The target is a YheC/D like ATP-grasp from Anaerobranca californiensis.

Target sequence: MLLQKKTEGYSIANKTIDKPIEFSAIEEVVGHIKGFSKGYLVQEFIDNKRVGTNFFDIRIYVQKNLWGRWQVTGGISRIAVNKSFITNLVKKVVDFSEPLKGHYCPKLQVDIIDTLETISLQVANILDEKLGPLGELAVDYCIGLNDQPYIIEVNGKPMKTIAKRLQSPTLYNNLYLRPMEYAYYLAKKNNTP

Starting minibinder: NYKSYFRSMAEEIAEEYKEEFEENVGDDDEKKEKWEEQEEDFWDVVEDILDFFDDGDDDDDDDDDDEKFMKLLKEIIKTINSFEKLI

All structures and effects on binding described here come from computation, not experiment.

The first design changes G to I at binder position 56, and predicted binding is greatly improved. The loop glycine has no lasting contact, whereas isoleucine rests against the target's Y184 and N191, probably burying surface that glycine leaves open. This becomes the working design.

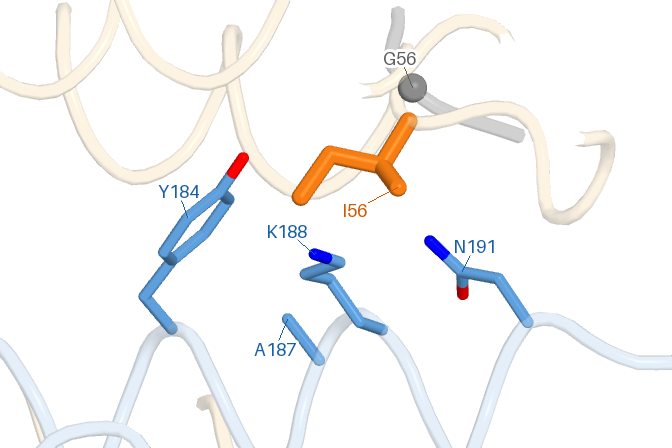
G to I at position 56, with the old residue in gray, the new in orange, and target Y184, A187, K188 and N191 in blue. Dashes in these pictures mark polar contacts in a single prediction; only those that persist from model to model count as bonds in the text.

Changing F to I at position 53 and I to V at position 56 ranks far worse. In binder helix 2, F53 lies across target A183, Y184 and A187, while isoleucine only grazes A187. V56 still reaches target Y184, so the missing ring is the likelier cause. Neither change is kept.

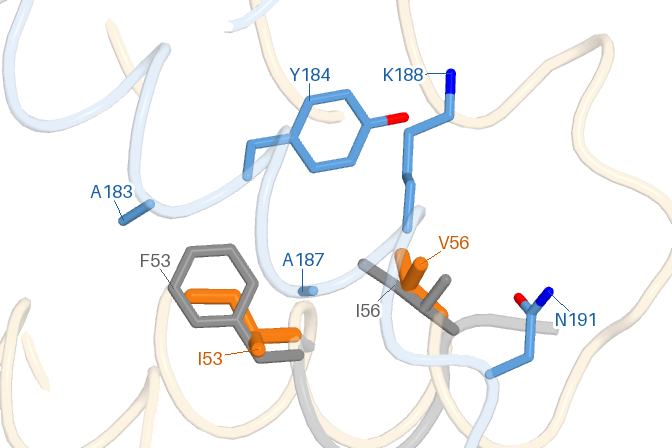
F to I at position 53 and I to V at position 56, near target A183, Y184, A187 and K188.

With E to D at position 16 and D to N at position 58, predicted binding is essentially unchanged. In helix 1, the shorter D16 trades hydrogen bonds to the backbone of target K160 and T161 for one to Y176. Loop residue N58 hydrogen-bonds to target K188 and T192. Gains and losses may cancel, and the working design stands.

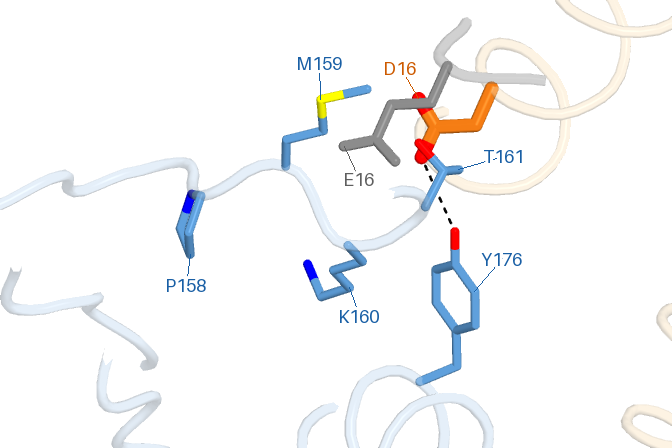
E to D at position 16, beside target M159, K160, T161 and Y176.

Pairing I to V at position 56 with D to E at position 65 ranks about the same and is not adopted. Valine keeps the contact with target Y184, which either acid at 65 only brushes. This tolerance for valine again points to position 53 for the earlier drop.

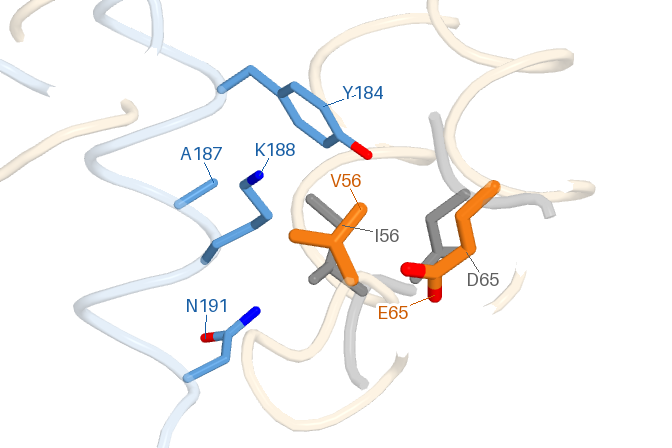
I to V at position 56 and D to E at position 65, with target Y184, A187, K188 and N191.

Next come Y to T at position 5 and D to L at position 58, and predicted affinity is lower. In helix 1, Y5 sits against target G135, Y182 and A183, while the loop's D58 meets target N191. Neither replacement holds a contact, so either loss could contribute. Both are dropped.

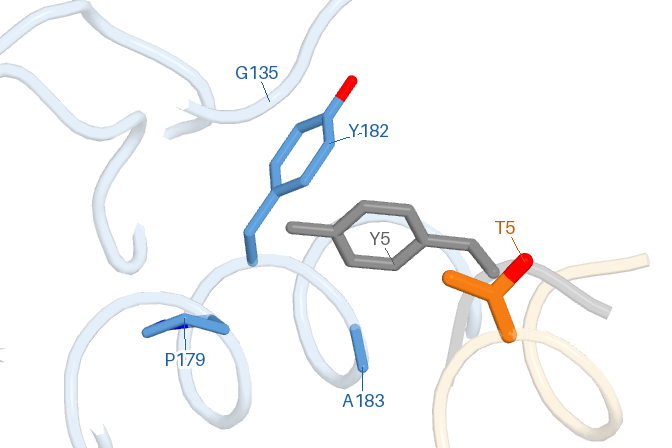
Y to T at position 5, facing target G135, P179, Y182 and A183.

A design with I to T at position 76 and I to L at position 77 scores below the working design and is set aside. These helix 3 positions still touch target M180 and L177 respectively, so the contacts offer no clear explanation. Polar threonine may be a poorer neighbor for methionine.

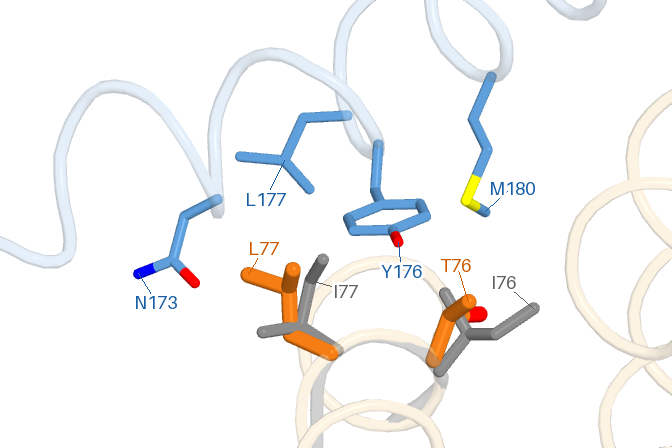
I to T at position 76 and I to L at position 77, with target N173, Y176, L177 and M180.

Changing Y to L at position 17 and D to G at position 57 improves predicted binding. Leucine gives up tyrosine's hydrogen bond to target Y172 and only skims the surface, as G57 does at target N191. The binder's I56 gains contact with target A187, perhaps because glycine lets the loop settle, but the cause is unclear. Both changes carry forward.

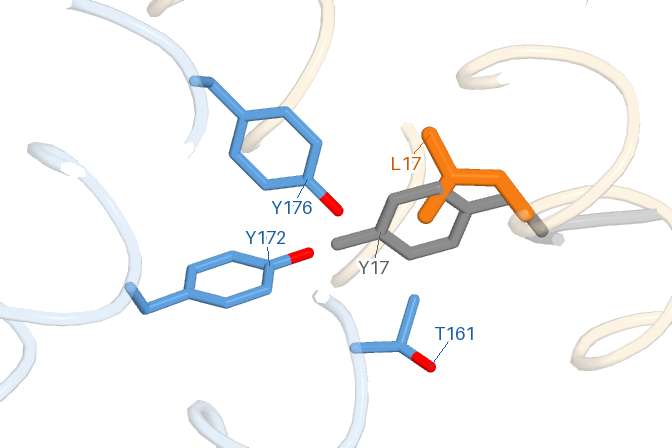
Y to L at position 17, near target T161, Y172 and Y176.

With D to S at position 66 and I to R at position 77, the design ranks better. In helix 3, serine loses a salt bridge to target K188 but retains a backbone hydrogen bond to Y184. Arginine's long chain still leans on target L177, and it adds a hydrogen bond to N174. Contacts along binder helix 1 also shift. Neither change can be credited alone, and both join the working design.

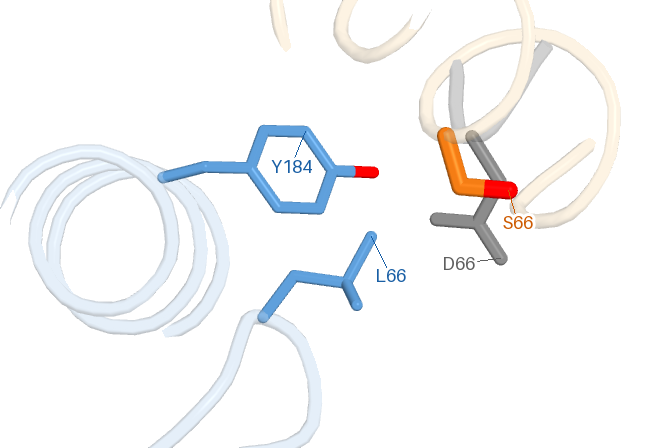
D to S at position 66, near target L66 and Y184, with the old binder overlaid on the new pose.

Changing N to E at position 24 leaves predicted affinity about level. Neither residue at this helix 1 position engages the target consistently, and the asparagine stays.

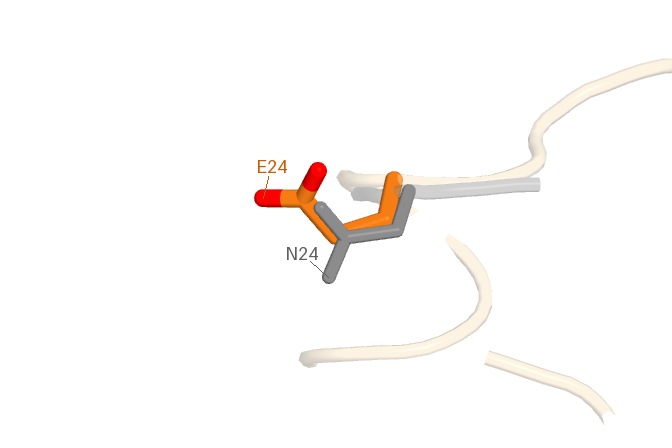
N to E at position 24, with no target residue near enough to show.

Combining F to K at position 53 with E to D at position 84 sharply reduces predicted binding, and both are discarded. The binder can no longer be placed reliably, so its new contacts are unknown. A charged lysine plausibly suits the largely nonpolar patch at target A183, Y184 and A187 poorly, though shortening the binder's E84 may also matter.

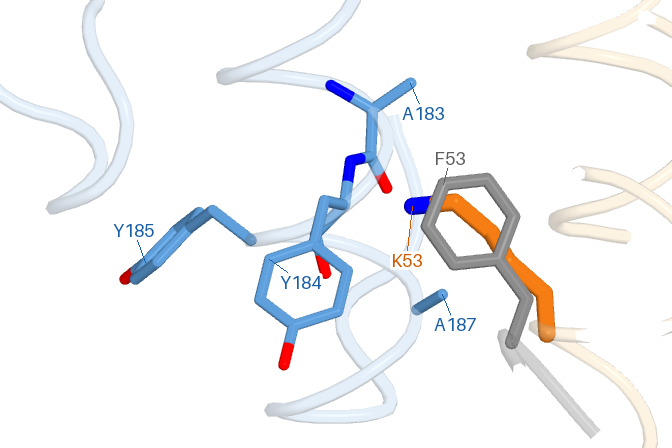
F to K at position 53, with target A183, Y184, Y185 and A187.

A single change, F to I at position 6, scores far below the working design. Both side chains reach from helix 1 to target M180 and A183, although the binder loses some contacts elsewhere. Branched isoleucine may fill this space less well than a flat ring. F6 stays.

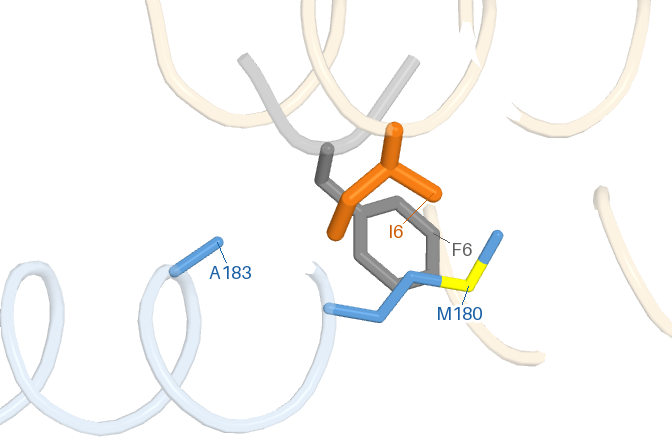
F to I at position 6, against target M180 and A183.

E to D at position 16 returns on its own, and predicted affinity is higher. The glutamate's salt bridge with target K164 gives way to aspartate nestling against Y176 and hydrogen-bonding to it, while still touching T161. The shorter acid seems to suit this spot, and it is kept. Its earlier neutral result may reflect the accompanying change or different binder surroundings, including Y17.

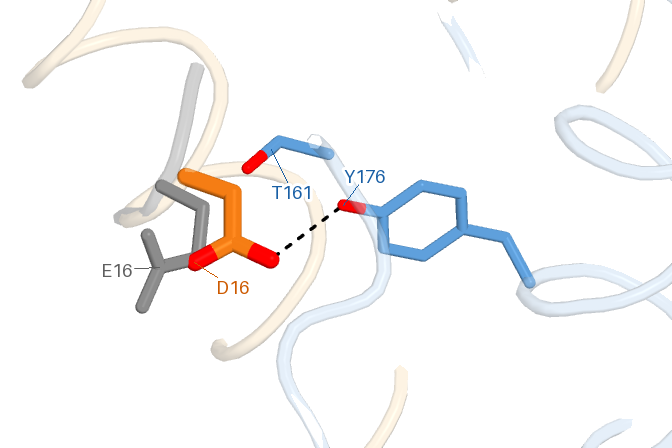
E to D at position 16, beside target T161 and Y176, with the old binder overlaid on the new pose.

Changing I to T at position 13 makes little difference to predicted binding. Threonine holds on to target Y176 but loses M180, suggesting that this particular helix 1 contact is dispensable. The working design retains isoleucine.

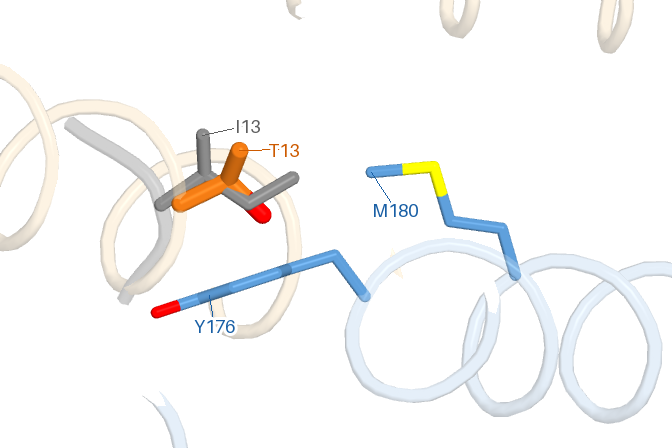
I to T at position 13, near target Y176 and M180.

With F to V at position 53, the design ranks far worse and is dropped. Valine loses target A183 and Y184 and scarcely reaches A187, while the binder's F52 also leaves target Y184. This change isolates position 53 and supports the idea that the ring's broad surface matters.

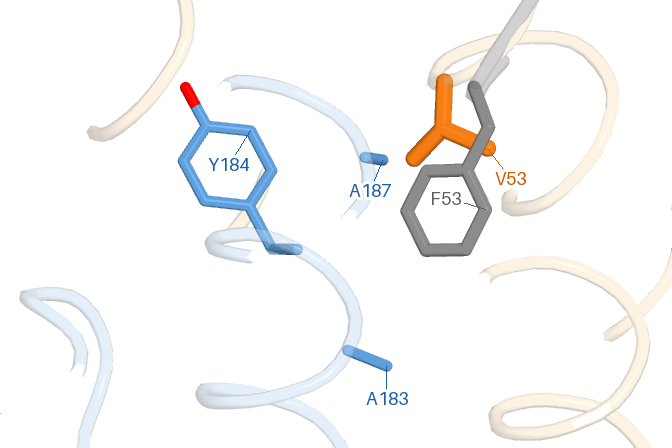
F to V at position 53, facing target A183, Y184 and A187.

Changing E to L at position 84 scores about level with the working design and is not retained. In helix 3, leucine forfeits a salt bridge to target K164 and a hydrogen bond to Y172, but lies against both residues. Nonpolar contact may make up the difference.

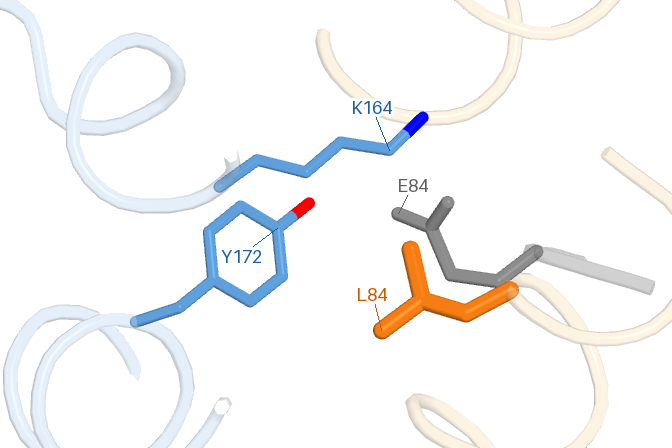
E to L at position 84, beside target K164 and Y172.

With F to M at position 53 and F to W at position 69, predicted affinity is much lower. Methionine reaches target A183 and A187 but misses Y184. In helix 3, tryptophan keeps target M180 and Y184 but loses E181, and some contacts from binder helix 1 disappear. The lost ring, the added bulk or both could be responsible, and neither change is kept.

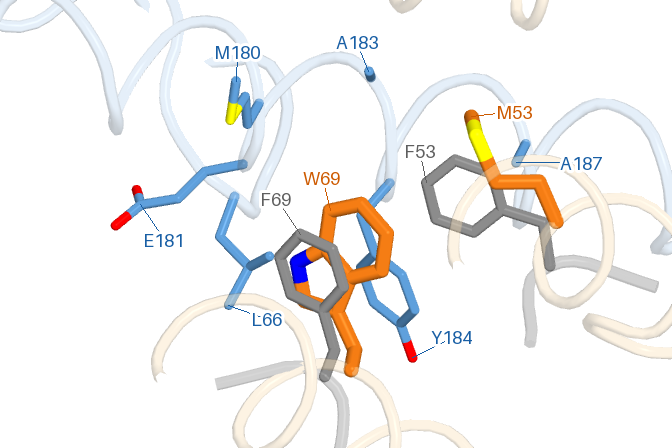
F to M at position 53 and F to W at position 69, with target M180, E181, A183, Y184 and A187.

The best design overall ranks far better than the start. It carries E to D at position 16, Y to L at 17, G to I at 56, D to G at 57, D to S at 66 and I to R at 77.

Final sequence: NYKSYFRSMAEEIAEDLKEEFEENVGDDDEKKEKWEEQEEDFWDVVEDILDFFDDIGDDDDDDDDSEKFMKLLKEIRKTINSFEKLI

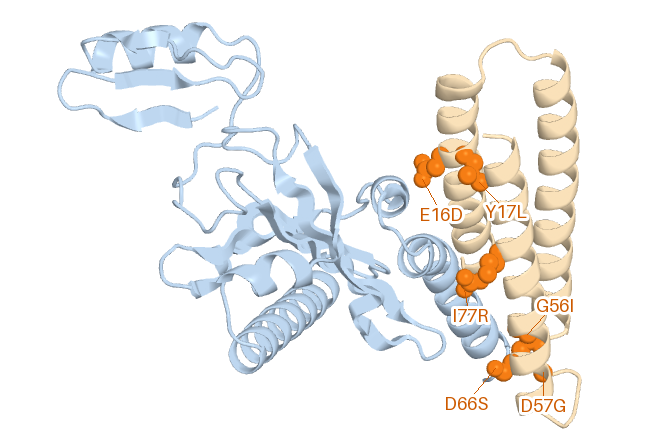
The final complex, with the target in pale blue, the binder in pale orange and the changed side chains as orange spheres.

The predictions favor a binder that covers the target's helical surface from Y176 to A187 with aromatic and other nonpolar side chains. Phenylalanine is preferred at binder positions 6 and 53, and isoleucine or valine at 56 extends the cover over target Y184. The binder's Y5, F69 and I76 also look worth keeping, though each is changed only as part of a pair. Its Y2, M9, F52 and L73 add untested contacts to the same surface.

Toward the edges, the predictions favor aspartate at binder position 16, hydrogen-bonded to target Y176, at least alongside the binder pairs L17 with G57 and S66 with R77. Binder positions 13, 24 and 84 tolerate the replacements tried. The main things to avoid are nonaromatic side chains at 6 or 53, even hydrophobic ones, and, less certainly, small polar residues at 5 and 76 or extra bulk at 69.